Student: The target is a DUF424 domain-containing protein from Thermoprotei.

Target sequence: MIHLTEDLVYVKVHKTEEDESGFGSVVAVCDKDLLGRTFRENEVILTINAEFFEGFLTTLDEALEYIRRAAIAVLVGEKAVSKAVSEGLVHPEAVLTVEGIPHAQIVKV

Starting minibinder: QEEEDEKSIMEEMKENMRKYIEILKRFFKKDEDDEDDDEEMEIIRELFQYFYQMFRSFWEKNAGDNEEFKELFEELVDIFEEQ

A model of the two together, with the target as the first chain:
């Protein structure tokens, strides 16, 4: 079986225990190679914090399932963001860049 | 029809900010009487950092003078700083 390991992303699921709030899970997704890095543009600082993003490593297809089910998703990186855009989960004009690194958020609630 | 579905990105970002503000208000109102969930507080703190930078990035690249965006952003920050 041939698998494209370059398309791997980190997915971390942050669960909340409060069902009454409607505050479900928060999912953080970043391209594998971006973990732990900091990008800066003007007054904006984007740090891919390992405590927030380093969960399990997986394919973009599996990551999409987590993103679809999450109440809030935070996405960083060309692979993660482009996949979400192509699947209709993120509007292309809602994608912002810092040093050319795209990031986006999805808020379902 | 489809043009209406493509609201300006400014309006979409403001709507996302309103949604997040509502999440914070519900969370912090509950948390005033509940002392047992430091894990949820850490999630909210981390999430705030990424939302703050995203909204600031949007502001710096797309609009520096939208009054409602500024008011929403200040409200977001105020809610979080009140703990």
């Amino acid at each position: 079986m041939i698998h494209l390991t370059e398309d791997l992303v980190y997915v971390k699921v942050h669960k909340t225990e409060e069902d009454e709030s409607g505050f479900g899970s928060v999912v953080a997704v970043c391209d594998k190679d971006l973990l732990g890095r900091t990008f800066r543009e003007n007054e904006v600082i984007l740090t891919i914090n390992a405590e927030f993003f380093e969960g399990f490593l997986t394919t973009l297809d599996e990551a999409l399932e987590y993103i679809r089910r999450a109440a809030i998703a935070v996405l960083v990186g060309e692979k993660a963001v482009s996949k979400a855009v192509s699947e209709g989960l993120v509007h292309p004009e809602a994608v912002l860049t810092v040093e050319g690194i795209p990031h986006a958020q999805i808020v379902k609630v | 029809q489809e043009e209406e579905d493509e609201k300006s990105i400014m309006e979409e970002m403001k709507e996302n900010m309103r949604k997040y503000i509502e999440i914070l208000k519900r969370f912090f109102k509950k948390d005033e009487d509940d002392e047992d969930d430091d894990e949820e507080m850490e999630i909210i703190r981390e999430l705030f950092q990424y939302f703050y930078q995203m909204f600031r990035s949007f502001w710096e690249k797309n609009a520096g003078d939208n009054e409602e965006f500024k008011e929403l952003f200040e409200e977001l920050v105020d809610i979080f700083e009140e703990q």

The structures and binding effects here are all computed, not measured in a laboratory.

With this starting design as the template, is lysine in place of the binder's Glu22 likely to improve, impair or maintain binding?

Tutor: Likely maintain it. Neither side chain makes a steady contact with the target from this spot on the first helix, so the reversed charge has no obvious partner. The template stays.

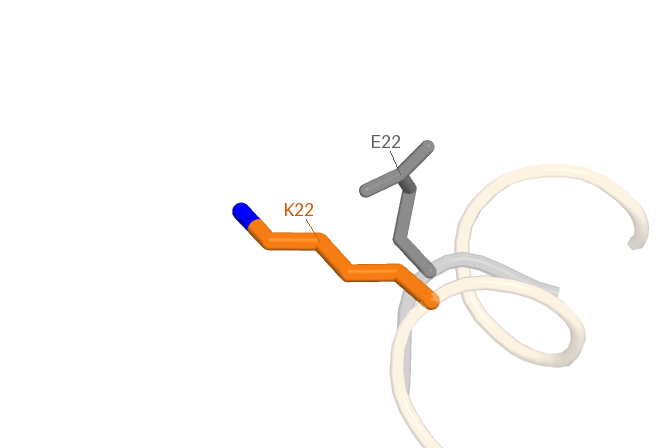
Lysine in place of Glu22, with old side chains gray, new ones orange and target residues blue in the close-ups, though none is near enough to appear here. Dashes in these pictures mark polar contacts in a single prediction; some don't hold up in repeat predictions, and the text doesn't count them.

Student: Does glutamine in place of Ser57 reduce the binder's affinity?

Tutor: No, predicted affinity increases. Serine, on the second helix, touches only the target's Val44. Glutamine keeps that contact, reaches Leu96, and hydrogen bonds to His103 and the backbone of Thr97. Its extra length probably brings a polar group to partners that serine cannot reach. This mutant becomes the template.

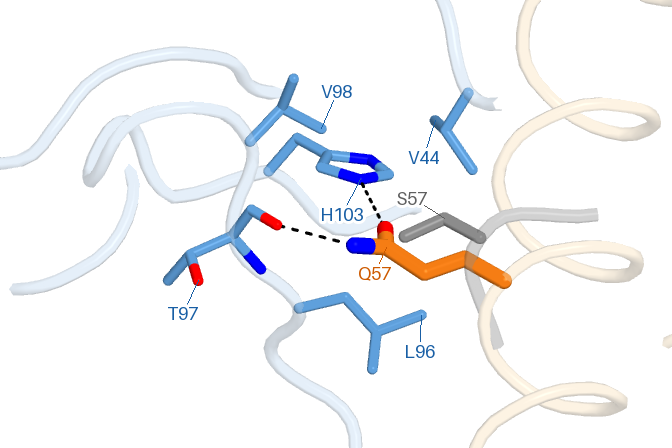
Glutamine in place of Ser57, with the target's Val44, Leu96, Thr97 and His103.

Student: What about tyrosine in place of Met54? Is it worthwhile?

Tutor: Probably, yes: a gain in binding is predicted. Methionine, on the second helix, lies against the target's Leu96, His103 and Gln105. Tyrosine covers these and Ala104, and hydrogen bonds to the backbone of Ala94. A broad ring with a polar tip seems to suit this patch. Tyr54 joins Gln57 in the template.

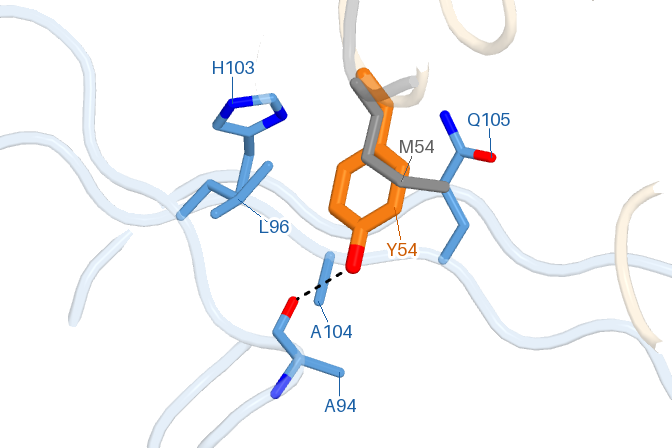
Tyrosine in place of Met54, with the target's Ala94, Leu96, His103 and Gln105.

Student: Up, down or flat: where does binding go with phenylalanine in place of both Glu40 and Ile43?

Tutor: Flat, by prediction. On the second helix, Phe43 keeps isoleucine's contact with the target's His14 and adds Val26 and Phe52. Phe40, however, loses glutamate's contacts with the target's Thr16 and Glu17. Gains and losses may cancel, and neither substitution is kept.

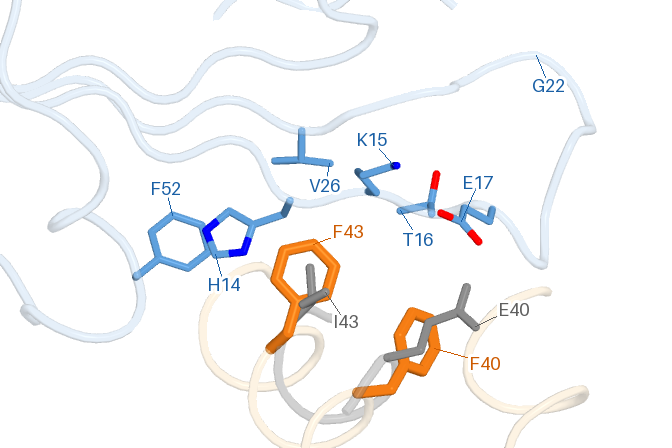
Phenylalanine in place of Glu40 and Ile43, with the target's His14, Thr16, Glu17, Val26 and Phe52.

Student: Is the effect of lysine in place of Glu12, with aspartate in place of Glu46, positive, negative or null?

Tutor: Null, as modelled. Either residue at position 12, on the first helix, only grazes the target's His91. On the second helix, the shorter Asp46 still meets the target's Phe52 but loses a hydrogen bond to Asn49, which appears dispensable. The template is unchanged.

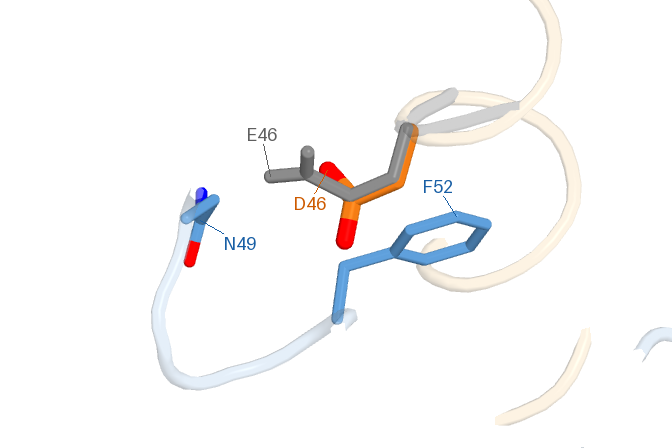
Aspartate in place of Glu46, with the target's Asn49 and Phe52.

Student: On the current template, would lysine in place of Glu22 improve, impair or maintain binding?

Tutor: It likely maintains it, as before. The position still has no lasting contact with the target, so the lysine is again left out.

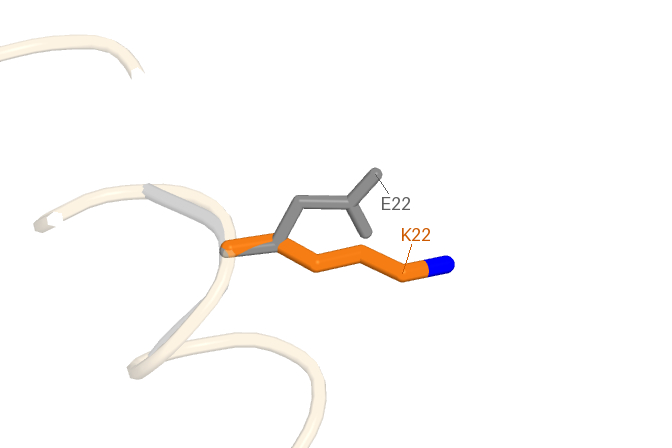
Lysine in place of Glu22, with no target residue near enough to draw.

Student: Does glutamate in place of Ile43 lower affinity?

Tutor: Yes, predicted affinity drops sharply. Isoleucine rests against the target's His14, whereas glutamate finds no stable partner and the binder shifts on the target. A charged group is costly to shield from water, which may explain why this site accommodates isoleucine or phenylalanine more readily. Ile43 stays.

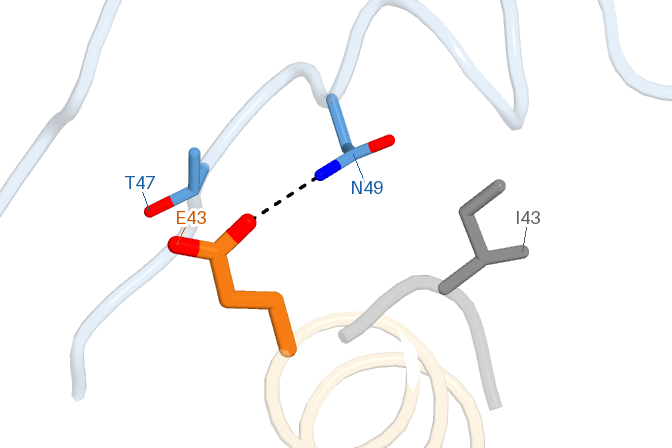
Glutamate in place of Ile43, with the old binder laid onto the new pose and the target's Thr47 and Asn49.

Student: Is it worth having tyrosine in place of Glu40 and phenylalanine in place of Leu47?

Tutor: Probably not; binding is predicted to fall. Tyr40 still touches the target's Thr16 but loses the hydrogen bond to the backbone of Glu17. Phe47, in the middle of the second helix, keeps leucine's contact with the target's Val26 but trades Ile72 for Phe52. The ring may fit less well, though either substitution could be responsible. Both are dropped.

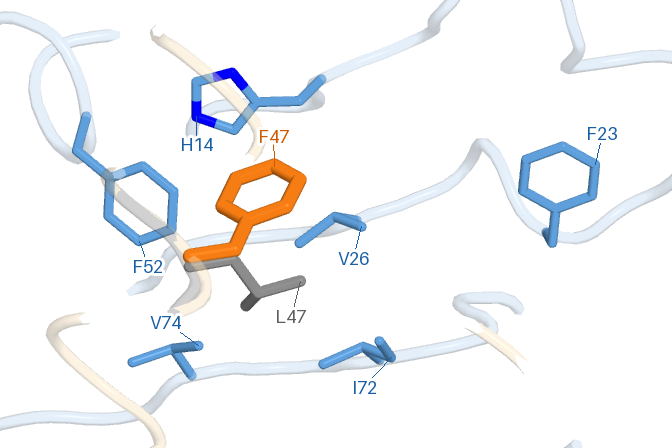
Phenylalanine in place of Leu47, with the target's Val26, Phe52 and Ile72.

Student: With glutamate in place of Arg26 and glycine in place of Lys61, is binding up, down or flat?

Tutor: It is expected to be flat. Arg26, on the first helix, only brushes the target's Gly22, and Lys61, on the second, skims Leu96 and Thr97. Their replacements make no steady contacts, but there seems to have been little to lose. The template stands.

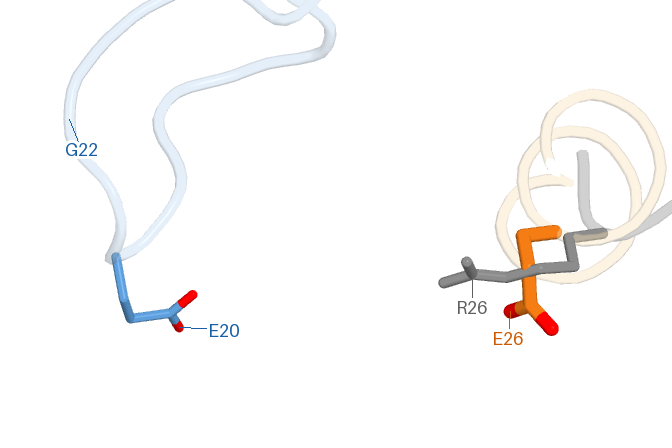
Glutamate in place of Arg26, with the target's Glu20 and Gly22.

Student: Is the effect of tyrosine in place of Leu47 positive, negative or null?

Tutor: Negative, in the prediction. Leucine sits against the target's Val26 and Ile72. With tyrosine, the binder adopts a different pose, and the ring meets Phe52, Phe53 and Val74 instead. Together with the Phe47 mutant, this suggests that the original site suits a compact aliphatic side chain better than a ring. Leu47 remains.

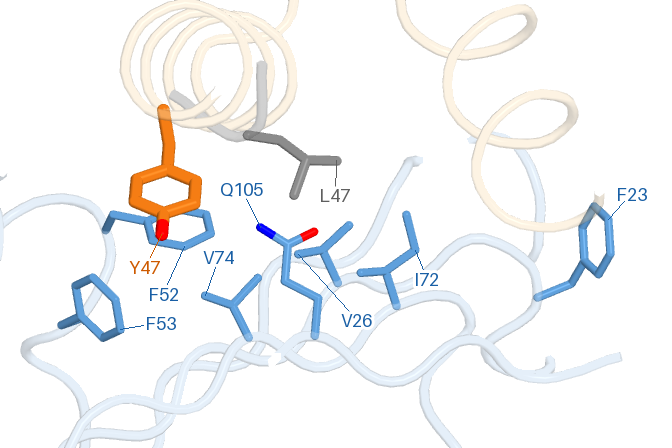
Tyrosine in place of Leu47, with the target's Val26, Phe52, Phe53, Ile72 and Val74.

Student: Would alanine in place of Phe51, with asparagine in place of Gln53, improve, impair or maintain binding?

Tutor: Likely maintain it. Both sit on the second helix. Phenylalanine covers the target's Ile72, Gln105 and Val107, while alanine scarcely reaches Gln105. Asn53 preserves glutamine's hydrogen bond to the backbone of the target's Ile45, with its packing moving to Val44. Meanwhile, the binder's Tyr20 gains contacts with the target's Gln105 and Val107, perhaps compensating for the missing ring. Neither substitution is adopted.

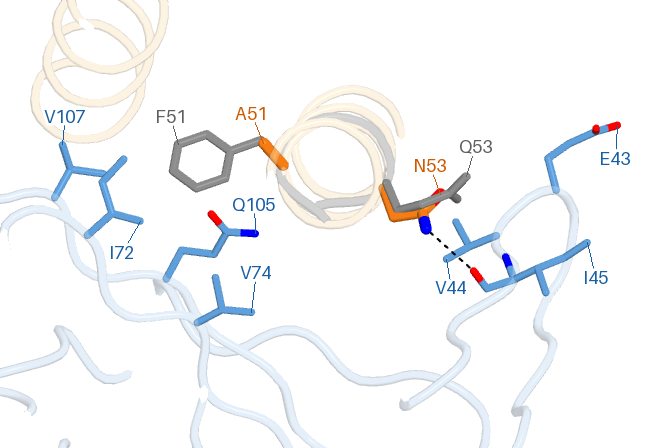
Alanine in place of Phe51 and asparagine in place of Gln53, with the target's Val44, Ile45, Ile72, Gln105 and Val107.

Student: Do glutamine in place of Glu40 and arginine in place of Tyr54 reduce affinity?

Tutor: Yes, a large decrease is predicted. In the template, Glu40 meets the target's Thr16 and Glu17, and Tyr54 spans the patch around Ala94 and Leu96. The mutant has no reliable modelled placement, so its contacts cannot be read. A charge on that partly nonpolar patch is a plausible problem, but the pair does not isolate it. The template holds.

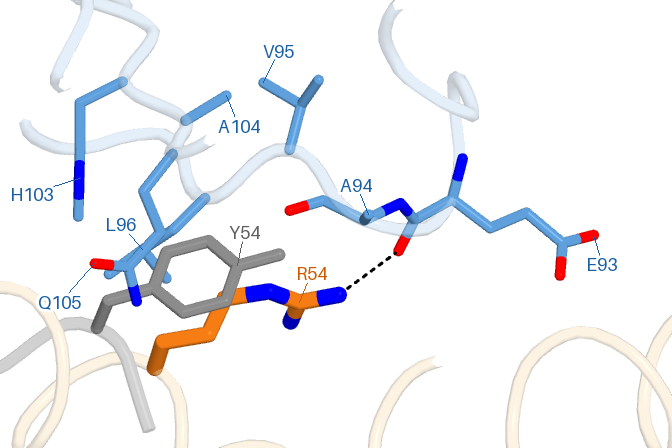
Arginine in place of Tyr54, with the target's Ala94, Leu96, His103 and Gln105.

Student: How about arginine in place of Asp33 and alanine in place of Glu40? Worth it?

Tutor: Probably, yes; binding is predicted to strengthen. Position 33 lies in a binder loop, with no steady target contact before or after. Glu40 hydrogen bonds to the backbone of the target's Glu17 but also sits near its negative charge. Alanine gives up both the bond and the repulsion, and only just touches Thr16. Less repulsion may help, yet the Phe40 and Tyr40 mutants also remove that charge without a net gain. Neither substitution can take sole credit, and both enter the template.

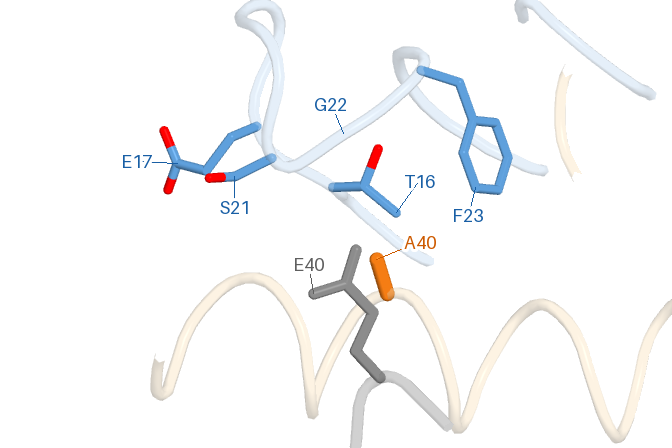
Alanine in place of Glu40, with the target's Thr16 and Glu17.

Student: Does histidine in place of Tyr54 send binding up, down or leave it flat?

Tutor: Down, and by a lot, according to the prediction. Histidine retains the hydrogen bond to the backbone of the target's Ala94, still meets Leu96, His103 and Gln105, and touches Ala104. These contacts do not explain the fall. Since methionine and tyrosine both appear acceptable, the smaller, more polar ring may offer too little hydrophobic surface. Tyr54 stays.

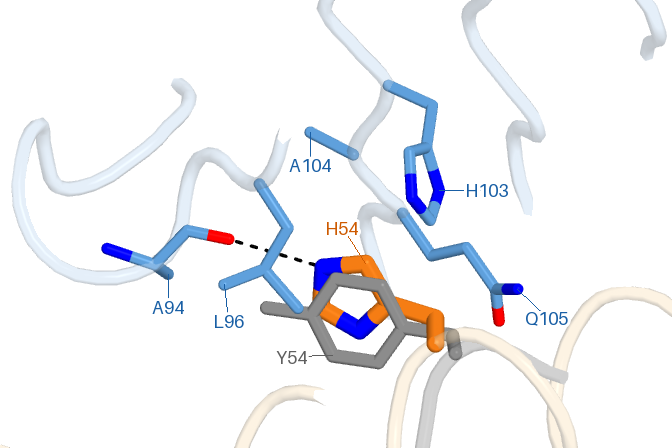
Histidine in place of Tyr54, with the target's Ala94, Leu96, His103, Ala104 and Gln105.

Student: Positive, negative or null for glutamine in place of Asn16?

Tutor: The computed effect is null. Both amides reach from the first helix to the target's Val107, and the extra length brings no new partner. The template keeps asparagine.

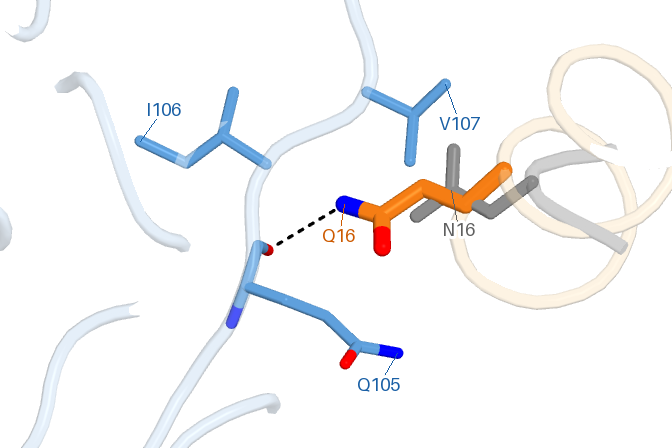
Glutamine in place of Asn16, with the target's Gln105 and Val107.

Student: Should leucine in place of Tyr50 improve, impair or maintain binding?

Tutor: It likely impairs it. From the second helix, tyrosine nestles among the target's Leu46, Thr47, Phe52, Phe53 and Val74, and hydrogen bonds to the backbone of Thr47 and Asn49. Leucine holds on to only Phe52 and Phe53. Being hydrophobic is apparently not enough here, where tyrosine also supplies reach and a hydroxyl. Tyr50 is retained.

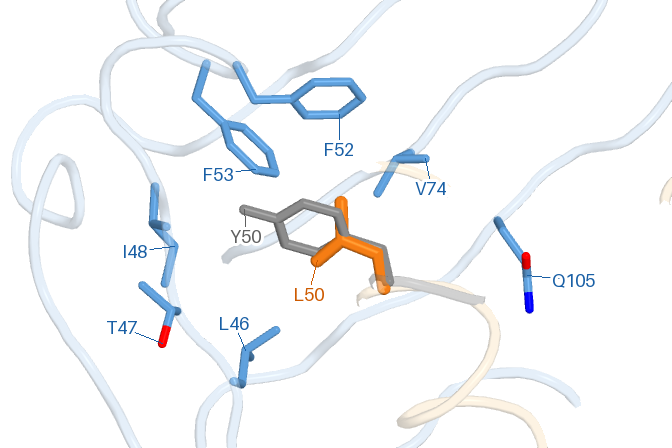
Leucine in place of Tyr50, with the target's Leu46, Thr47, Phe52, Phe53 and Val74.

Student: Does lysine in place of Glu60 weaken affinity?

Tutor: No, predicted affinity holds steady. On the second helix, glutamate sits near the like charge of the target's Glu43, and lysine turns that into a salt bridge. Such a pairing at the edge of an interface competes with water, which may be why it brings no clear gain. The template is unchanged.

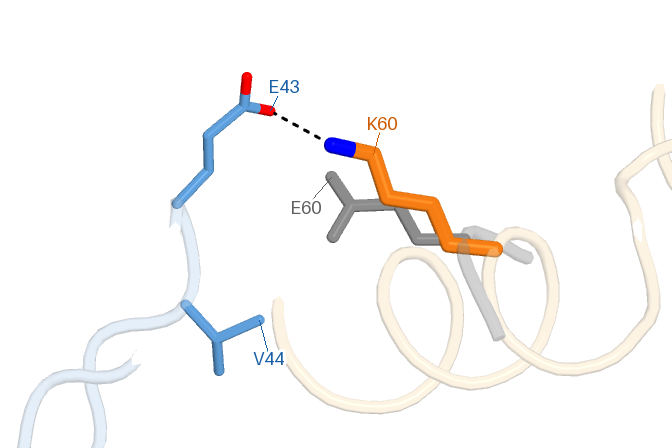
Lysine in place of Glu60, with the target's Glu43 and Val44.

Student: Is tyrosine in place of Phe27 worth having?

Tutor: Not for binding; no change is expected. Either ring, on the first helix, leans on the target's Phe23. Tyrosine adds a hydrogen bond to the backbone of the target's Ser21, but this may merely replace a bond to water. Phe27 stays.

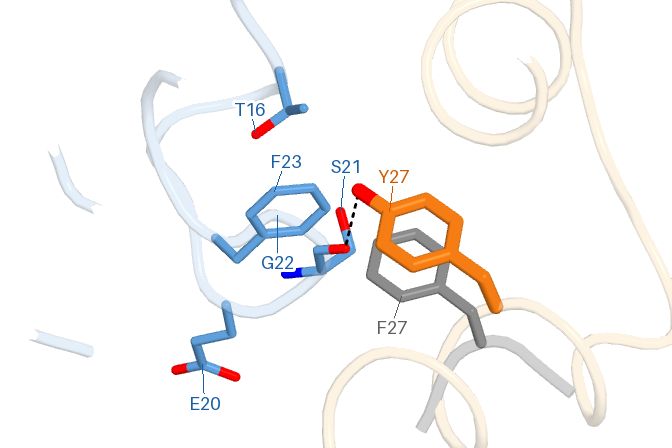
Tyrosine in place of Phe27, with the target's Ser21 and Phe23.

Student: Up, down or flat for glutamine in place of Lys19?

Tutor: Down, as modelled. Lysine extends from the first helix along the target's Val107 and Val109, and hydrogen bonds to the backbone of Val107. Glutamine keeps only the Val109 contact. Lysine's long hydrocarbon stem and charged tip probably both serve this site, so it remains.

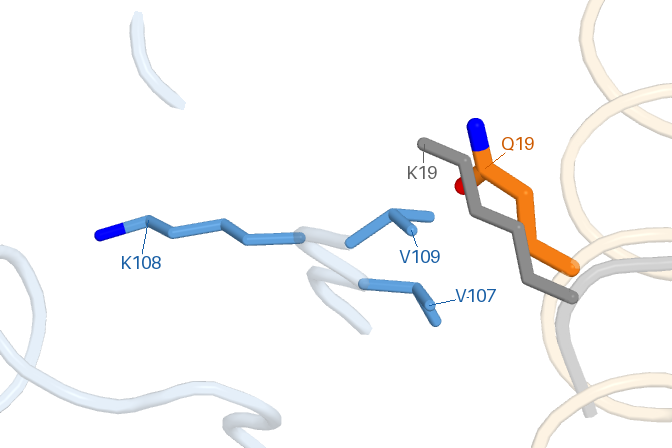
Glutamine in place of Lys19, with the target's Val107, Lys108 and Val109.

Student: Which design is best overall?

Tutor: The one with arginine in place of Asp33, alanine in place of Glu40, tyrosine in place of Met54 and glutamine in place of Ser57. It is predicted to bind far better than the start, with a confidently modelled interface.

Its sequence is: QEEEDEKSIMEEMKENMRKYIEILKRFFKKDERDEDDDEAMEIIRELFQYFYQYFRQFWEKNAGDNEEFKELFEELVDIFEEQ

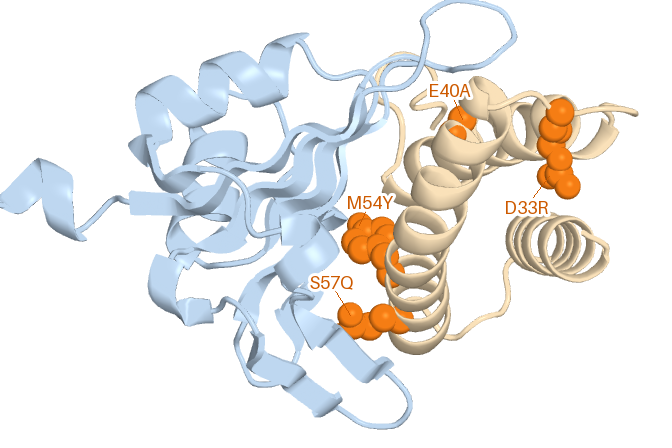
The whole final complex, with the target pale blue, the binder pale orange and the side chains that differ from the start as orange spheres.

Student: So what does this target want from a binder?

Tutor: The predictions favor a second helix that combines hydrophobic packing with hydrogen bonds to the target's backbone. They favor tyrosine at binder position 50, by the target's Phe52 and Phe53, tyrosine at 54, by Ala94 and Leu96, and glutamine at 57, reaching Thr97 and His103. Binder position 43 seems to need a hydrophobic side chain, and 47 a compact one such as leucine. On the first helix, lysine is preferred at 19, against the target's Val107 and Val109. Arg33 and Ala40 are favored as a pair, while extra polar contacts from binder positions 27 and 60 bring no predicted gain.

In the binder, the predictions argue against glutamate at 43, an aromatic ring at 47, leucine at 50, glutamine at 19, and histidine or possibly arginine at 54.